# Side-chain swaps in a minibinder against a putative pre-16S rRNA nuclease

The target was a putative pre-16S rRNA nuclease from a Candidatus Saccharibacteria bacterium: MLTTKTNLLAFDYGERRIGVAYAHASSRLAGPLTVLINNENIWNEILKLIETEEVGTIVVGLPRSLSGHDTDQTRSVRSFAATLKAKTKLTVVLQDEALTSRQAEAELRAKGKKFAQGDIDALAATYILEDYLKTLGNIHSMEKKA

The starting design was a 63-residue minibinder: MTLTIEELRALFMELRDIALEIISKPNPGPDDRARFKKYRVKRMQAKVAEEIARREEEERRRQ

The two are predicted to dock like this:
Amino acid sequence: MLTTKTNLLAFDYGERRIGVAYAHASSRLAGPLTVLINNENIWNEILKLIETEEVGTIVVGLPRSLSGHDTDQTRSVRSFAATLKAKTKLTVVLQDEALTSRQAEAELRAKGKKFAQGDIDALAATYILEDYLKTLGNIHSMEKKA
Amino acid sequence: MTLTIEELRALFMELRDIALEIISKPNPGPDDRARFKKYRVKRMQAKVAEEIARREEEERRRQ
């Protein structure tokens, strides 16, 4: 019964904006939290979110190139994750996000809504976190219910 | 008022859409109502997700 549960935060990193999603430790459901402007105050904003939301695990989306080569974006994301680990000392996981931005755009277009780019970023971060939560099922515990 | 797990999941998705609408708005400025609403929506999402998890745990133990 020792369940010191910690919450999760996921980032969809970009040079101009960072999409943020959140999940409660006891849940497999993620939701969009906010979008941060990637400026000189970004680290203060991130550390504040981590403290406020009692975060113990951070998930960062890692974009893949079509051929598996690192792009400038891939390098930026790895640097962002390394800095997160150094500043927070928390578990930082890189999660493949090749499909999440596509899924986010498709969902918003299906709704026929006039959403800003920030909406796409926050929803993409949500998908990144949901995908990570599903991979926790590599621990043999199956989704047995309908 | 006894929502099913499926109804709770639908409610969670509705709350997610509301959160996206709040995020999409231009900087709310000094309007504390927008910040307060965002906090309330997040709290509601957490409560719904927690209840779903609780019911799934109970169902597993009964089986």
């Amino acid at each position: 019964m020792l369940t010191t549960k910690t919450n999760l935060l996921a980032f969809d990193y970009g040079e101009r904006r960072i999409g943020v999603a959140y999940a409660h430790a006891s849940s497999r459901l993620a939701g969009p939290l906010t979008v941060l402007i990637n400026n000189e105050n970004i680290w203060n904003e991130i550390l504040k979110l981590i403290e406020t939301e009692e975060v113990g695990t951070i998930v960062v989306g890692l974009p893949r190139s079509l051929s598996g080569h690192d792009t400038d974006q891939t390098r930026s994301v790895r640097s962002f994750a390394a800095t997160l680990k150094a500043k927070t000392k928390l578990t930082v996981v890189l999660q493949d996000e090749a499909l999440t931005s596509r899924q986010a755009e498709a969902e918003l277009r299906a709704k026929g809504k006039k959403f800003a780019q920030g909406d796409i970023d926050a929803l993409a971060a949500t998908y990144i976190l949901e995908d990570y939560l599903k991979t926790l099922g590599n621990i043999h515990s199956m989704e047995k219910k309908a | 008022m006894t929502l099913t797990i499926e109804e709770l999941r639908a409610l969670f998705m509705e709350l997610r859409d509301i959160a996206l609408e709040i995020i999409s708005k231009p900087n709310p400025g000094p309007d504390d109502r927008a910040r307060f609403k965002k906090y309330r929506v997040k709290r509601m999402q957490a409560k719904v997700a927690e209840e779903i998890a609780r019911r799934e745990e109970e169902e597993r133990r009964r089986q």

The site ran from a target loop carrying Leu29 and Ala30, along the strand through Pro32 to Val35, and onto neighbouring helices. In the binder's first helix, Phe12, Leu20 and Ile23 supplied nonpolar contacts, while Arg16 and Asp17 paired with target charges. From its second helix, Lys38, Lys42 and Ala49 reached the strand, the target's Glu53 and the loop.

All structures and changes in binding here were computed, not measured. In each round, a script made one or more swaps in the running best.

## Round 1: Arg16→Met, Ser24→Tyr, Lys38→Asn

The Arg16→Met, Ser24→Tyr, Lys38→Asn form of the binder was predicted to grip the target less tightly. Arg16 had formed salt bridges with target Glu107 and Glu130, which neutral methionine cannot do. Ser24 had made a backbone hydrogen bond to target Asp119, and Lys38 had hydrogen-bonded to target Thr34 and the Leu33 backbone. The variant had no reliable pose, and no single swap could be blamed.

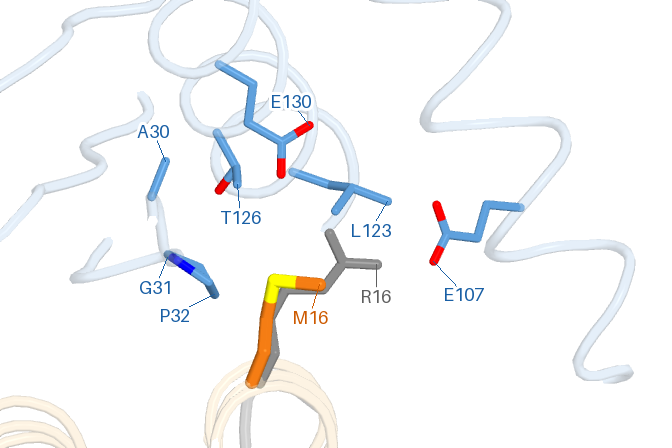
Arg16→Met near target Pro32, Glu107 and Glu130, with the old side chain gray, the new one orange and target residues blue. Only one of the repeated predictions is pictured each time, with dashes for its possible hydrogen bonds; some don't hold up in repeat predictions, and the text doesn't count them.

## Round 2: Ile23→Trp

As for Ile23→Trp, the binder ended up binding worse in the prediction. Ile23 had nestled against target Pro32, Leu33, Thr34, Val35 and Ala122. With tryptophan, the binder could not be placed with confidence, perhaps because the broad indole ring did not fit between strand and helix.

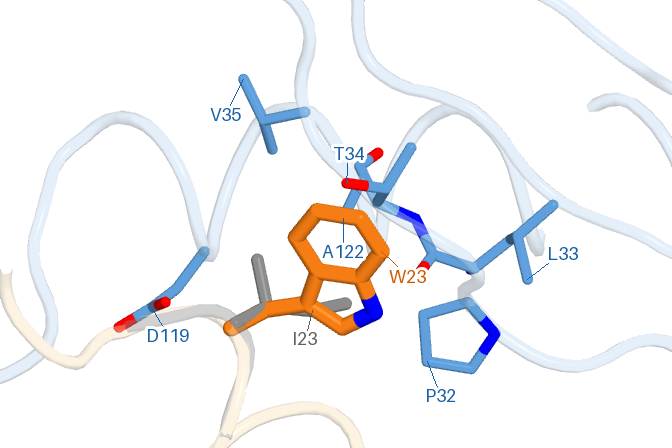
Ile23→Trp, laid onto the earlier pose, beside target Pro32, Val35 and Ala122.

## Round 3: Ile23→Asn

When the binder carried Ile23→Asn, its predicted affinity fell, and its placement was again uncertain. Asparagine is close to isoleucine in size, but its amide needs hydrogen-bond partners, which this largely nonpolar patch probably supplied poorly.

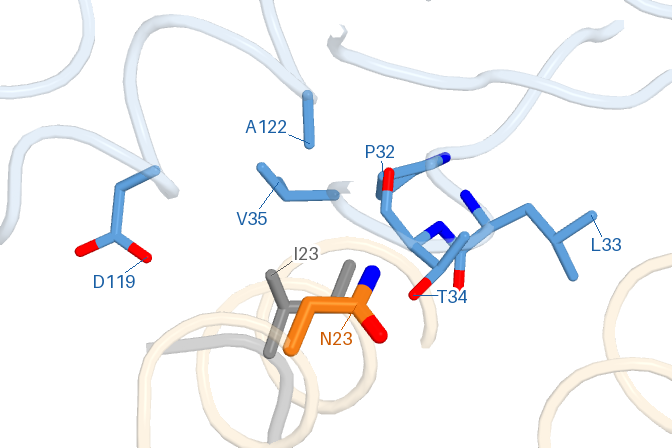
Ile23→Asn beside target Pro32, Thr34, Val35 and Ala122.

## Round 4: Arg9→Trp, Ile23→Leu

The affinity prediction for Arg9→Trp with Ile23→Leu was a decline from the running best. Arg9 had only grazed target Leu29, whereas Ile23 had been well seated on the strand. Leucine kept the hydrophobicity but moved the branch point. No dependable pose emerged, and either swap might have been responsible.

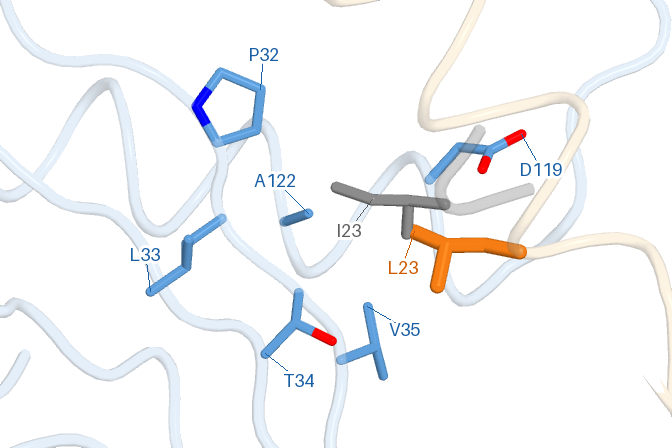
Ile23→Leu, laid onto the earlier pose, near target Pro32, Val35 and Ala122.

## Round 5: Arg9→Lys, Phe12→Gln, Ala53→Arg

The Arg9→Lys, Phe12→Gln, Ala53→Arg form was expected to hold the target less tightly. Arg9 and Ala53 had been peripheral, brushing target Leu29 and Ser26 respectively, while Phe12 had rested on target Leu29 and Ala30. Trading that ring for a polar amide was a plausible cause, though it was not tested alone and the new pose was uncertain.

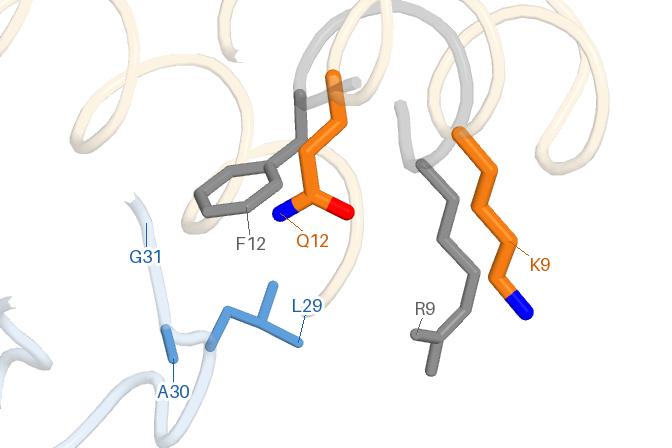
Phe12→Gln and Arg9→Lys beside target Leu29, Ala30 and Gly31.

## Round 6: Ala19→Met, Glu50→Lys

With Ala19→Met and Glu50→Lys, the binder ended up with better predicted binding. Ala19 had scarcely reached target Pro32, but the longer, flexible methionine packed against its ring. Lys50 only skimmed target Ser26 and Ser27, much as Glu50 had skimmed Ser26, and binder Asp17 gained packing with target Lys111. Added nonpolar contact may have helped, although the swaps were not separated. Both were carried forward.

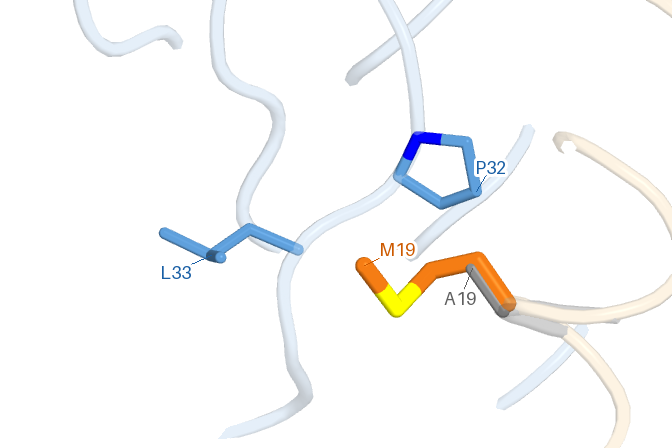
Ala19→Met beside target Pro32 and Leu33.

## Round 7: Leu20→Asn

Once the binder carried Leu20→Asn, its computed affinity dropped. Leu20 had lain against target Pro32 and Leu123, and the variant found no convincing pose. Asparagine has a similar outline, so the likely problem was polarity between hydrophobic neighbours.

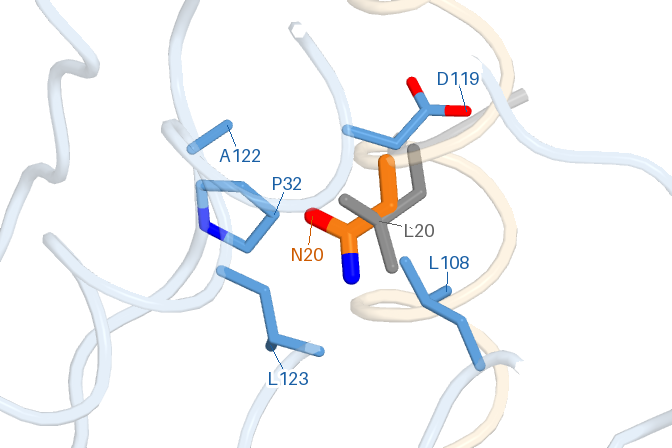
Leu20→Asn, laid onto the earlier pose, near target Pro32, Ala122 and Leu123.

## Round 8: Ala46→Val

For Ala46→Val, predicted affinity improved over the running best. Ala46 had made only glancing contact with target His24, whereas valine packed against both Tyr22 and His24. Its extra methyl groups apparently filled space beside those rings. An unfavourable approach between binder Arg60 and target Arg28 also disappeared. Val46 was kept.

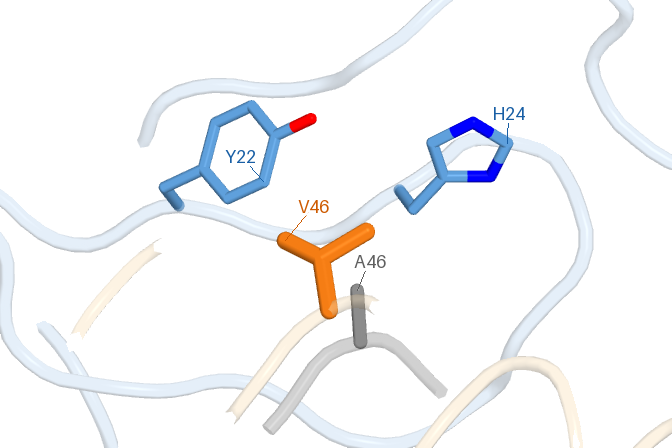
Ala46→Val beside target Tyr22 and His24.

## Round 9: Ile23→Leu

The Ile23→Leu form was predicted to grip the target far less tightly. Ile23 had covered target Pro32 through Val35, and leucine left the binder without a trustworthy pose. This time the swap stood alone. Since the residues are isomers, the position seemed to require isoleucine's β-branched shape as well as its hydrophobicity.

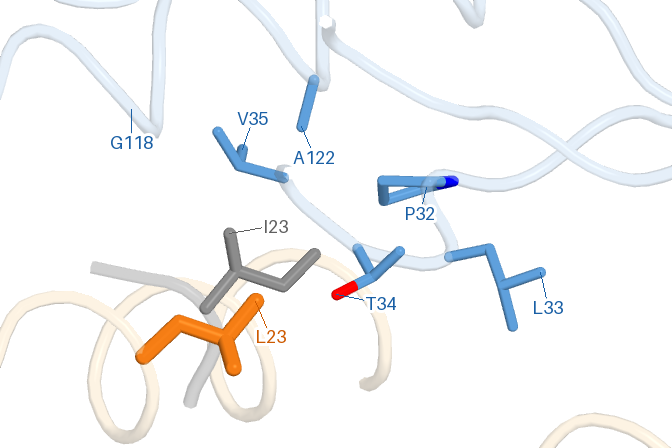
Ile23→Leu, laid onto the earlier pose, beside target Pro32, Leu33, Thr34 and Val35.

## Round 10: Arg16→Tyr, Met19→Ala

As for Arg16→Tyr with Met19→Ala, modelled binding ended up far worse. Both original residues had leaned on target Pro32, and Arg16 had also paired with target Glu130. Tyrosine lacked the charge and alanine the reach, so either could have contributed. The variant's position on the target was unresolved.

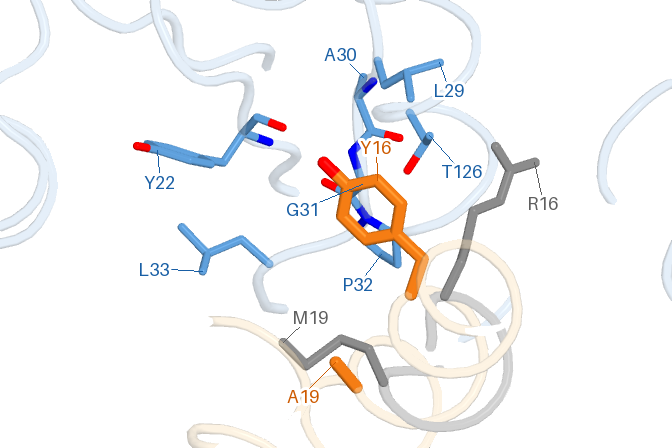
Arg16→Tyr and Met19→Ala, laid onto the earlier pose, near target Pro32, Leu33 and Thr126.

## Round 11: Lys38→Leu, Ala49→Arg

With Lys38→Leu and Ala49→Arg in the binder, expected affinity fell sharply. Leucine could not reproduce the hydrogen bond from Lys38 to target Thr34, and arginine put a long, charged chain where Ala49 had sat against target Leu29. Lost bonding and crowding were both possible, but no reliable pose was available to distinguish them.

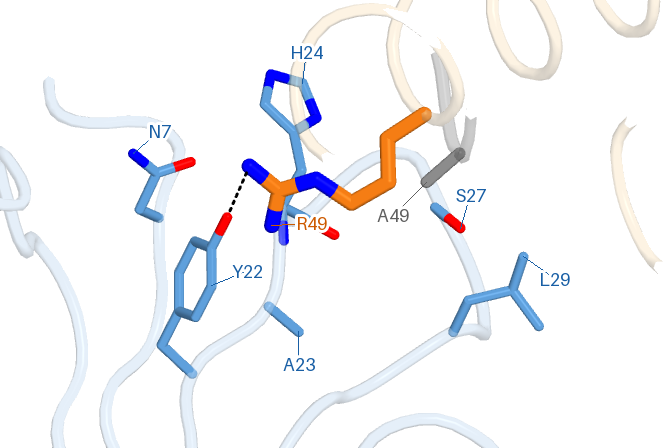
Ala49→Arg near target His24, Ser27 and Leu29.

## Round 12: Val46→Ile

The prediction for Val46→Ile was a steep decline in affinity from the running best. Val46 had fitted against target Tyr22 and His24, yet one more carbon left the pose in doubt. Together with round 8, this suggested a narrow size window that alanine underfilled and isoleucine exceeded.

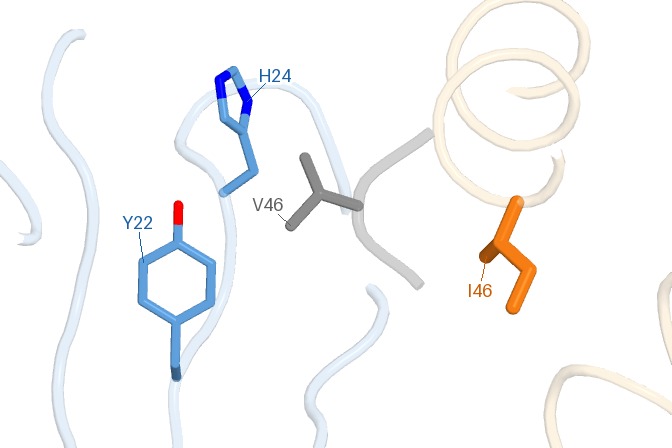
Val46→Ile, laid onto the earlier pose, beside target Tyr22 and His24.

## Round 13: Phe12→Trp

The Phe12→Trp form was predicted to grip the target about as tightly as the running best. Tryptophan covered target Leu29 and Ala30 just as phenylalanine had, and binder Met19 picked up contact with target Leu33. The loop apparently tolerated a larger ring without rewarding it, so Phe12 stayed.

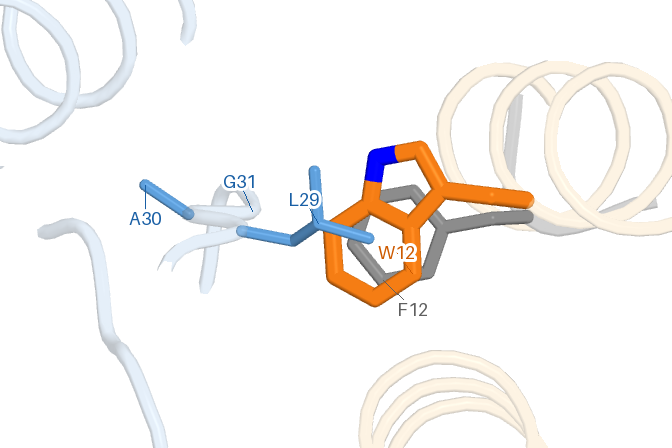
Phe12→Trp beside target Leu29, Ala30 and Gly31.

## Round 14: Lys42→His

With Lys42→His, the binder ended up binding better in the model. Lys42 had lain along target Tyr22 and Leu33 and formed a salt bridge with target Glu53. Histidine preserved that packing and both touched and hydrogen-bonded to Glu53, while binder Ser24 regained its backbone hydrogen bond to target Asp119. A compact ring with a polar edge may have suited this mixed surface better than a flexible chain. His42 was carried forward.

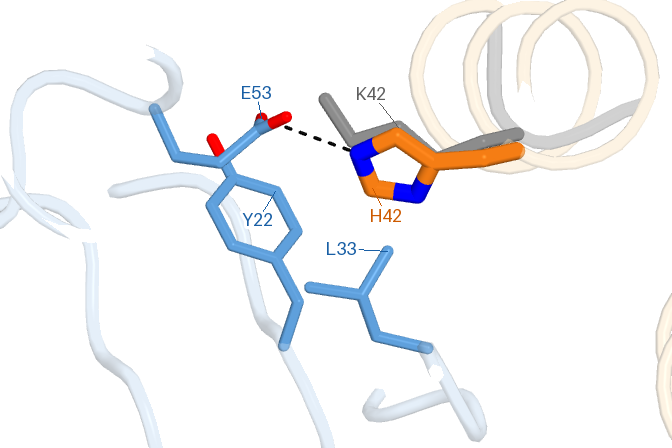
Lys42→His among target Tyr22, Leu33 and Glu53.

## Round 15: Val46→Ile, Lys50→Tyr, Ile52→Phe

When the binder carried Val46→Ile, Lys50→Tyr and Ile52→Phe, its predicted affinity fell steeply. Val46 had contacted target Tyr22 and His24, Lys50 had by now settled against His24, and Ile52 had touched target Leu29. Every swap added bulk, and no credible pose remained. Ile46 had already caused a large predicted loss alone, so little could be learned about the aromatic swaps.

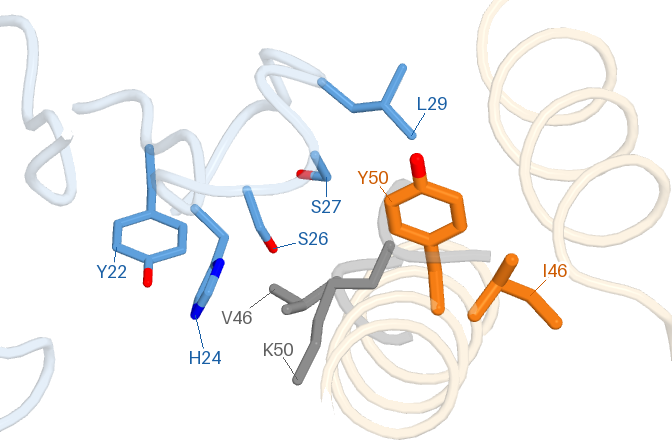
Lys50→Tyr and Val46→Ile near target Tyr22, His24 and Ser26.

## Round 16: Ala49→Pro

For Ala49→Pro, computed affinity showed a large decline from the running best. Proline retained alanine's contact with target Leu29 and added Ser27, but binder Ile52 lost its hold on Leu29. Proline lacks the backbone NH that helical hydrogen bonding needs, so it may have distorted the second helix.

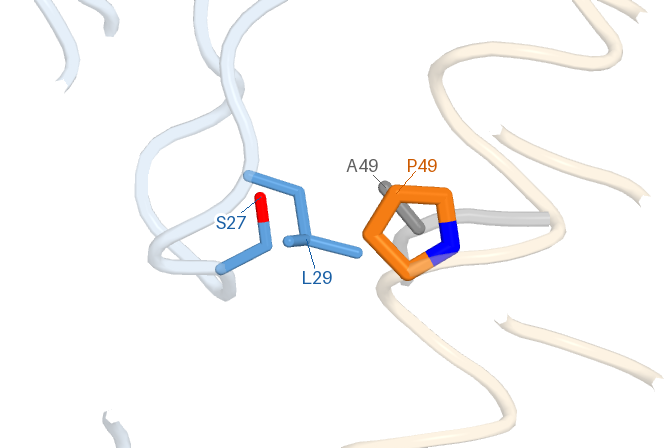
Ala49→Pro beside target Ser27 and Leu29.

## Round 17: Leu20→Val, Ile23→Gly

The Leu20→Val, Ile23→Gly form was expected to grip the target less tightly. Valine still met target Pro32 but touched Asp119 in place of Leu123. Ile23 had packed against target Thr34 and Val35, whereas glycine hardly reached Val35. Binder Met19 gained target Leu33, but the smaller residues probably left the patch underfilled. Their separate effects were unknown.

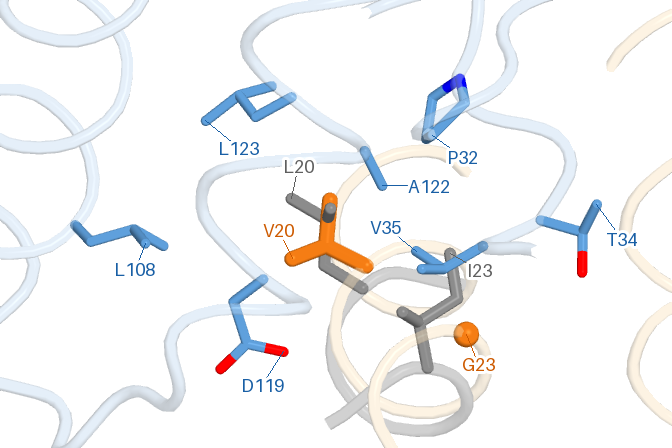
Leu20→Val and Ile23→Gly near target Pro32, Val35, Asp119 and Leu123.

## Round 18: Pro30→Asn, Phe36→Leu, Lys38→His

As for Pro30→Asn, Phe36→Leu and Lys38→His, the binder ended up with better predicted binding. Binder positions 30, in a loop, and 36, in the second helix, made no lasting target contact before or after. Lys38 had hydrogen-bonded to target Thr34, while histidine packed against Thr34 and bonded to the backbone of target Leu33, which binder Met19 now also touched. The ring seemed suited to the strand's edge, but the other swaps could have acted through the binder's fold. All three were kept.

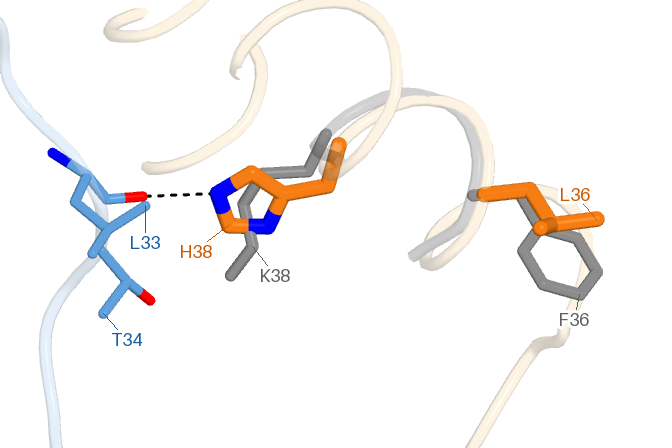
Lys38→His and Phe36→Leu, shown with target Leu33 and Thr34.

## Round 19: Lys50→Leu

With Lys50→Leu in the binder, predicted affinity fell a long way. Lys50 had rested on target His24, but leucine made no steady contact and the pose shifted. Binder Arg16 lost its salt bridge to target Glu130, and Met19 left target Leu33. Ser24 exchanged its backbone bond to target Asp119 for a different hydrogen bond, while Arg16 and Leu20 gained target Leu123 and Ala122 respectively. Lysine's reach may have helped, but the contacts did not explain so broad a shift.

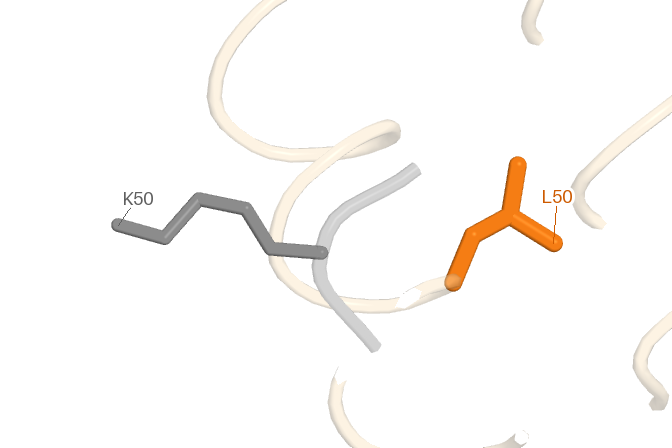
Lys50→Leu, with the old binder laid onto the new pose and no target residue close enough to be drawn.

## What this target wants from a binder

The best design came from round 18 and combined Ala19→Met, Pro30→Asn, Phe36→Leu, Lys38→His, Lys42→His, Ala46→Val and Glu50→Lys. It had a confidently modelled interface and was predicted to bind far better than the start.

Its sequence was: MTLTIEELRALFMELRDIMLEIISKPNPGNDDRARLKHYRVHRMQVKVAKEIARREEEERRRQ

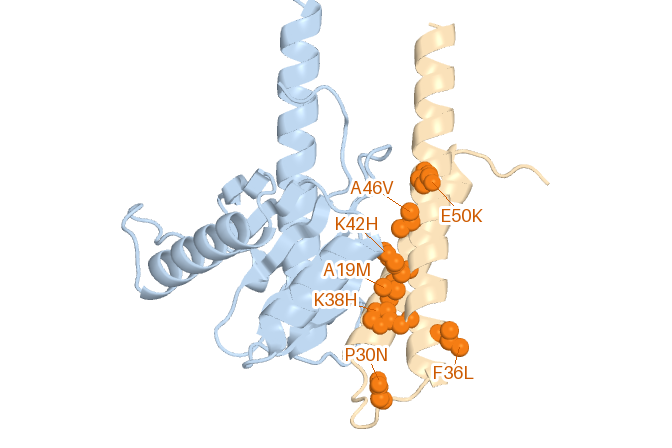
The final complex, with the target pale blue, the binder pale orange and side chains that differ from the start as orange spheres.

On the binder's first helix, the predictions favoured a nonpolar cluster of Met19, Leu20 and Ile23 around target Pro32, with Ile23 preferred over every alternative tried. Either phenylalanine or tryptophan served at position 12, over target Leu29. Beside this core, Arg16 paired with target Glu107 and Glu130, Asp17 paired with target Lys111 and Lys113, and Ser24 bonded to target Asp119, though none of these was tested alone.

On the second helix, they favoured side chains able both to pack and to hydrogen-bond: His42 by target Glu53, which binder Arg43 also engaged, and, less certainly, His38 by target Leu33 and Thr34. Target Tyr22 and His24 were best met by valine at 46 and lysine at 50, and target Leu29 by a small Ala49 with Ile52 alongside.

The predictions argued against polar residues at binder positions 20 and 23, a different shape at 23, anything larger than valine at 46, proline at 49 and leucine at 50.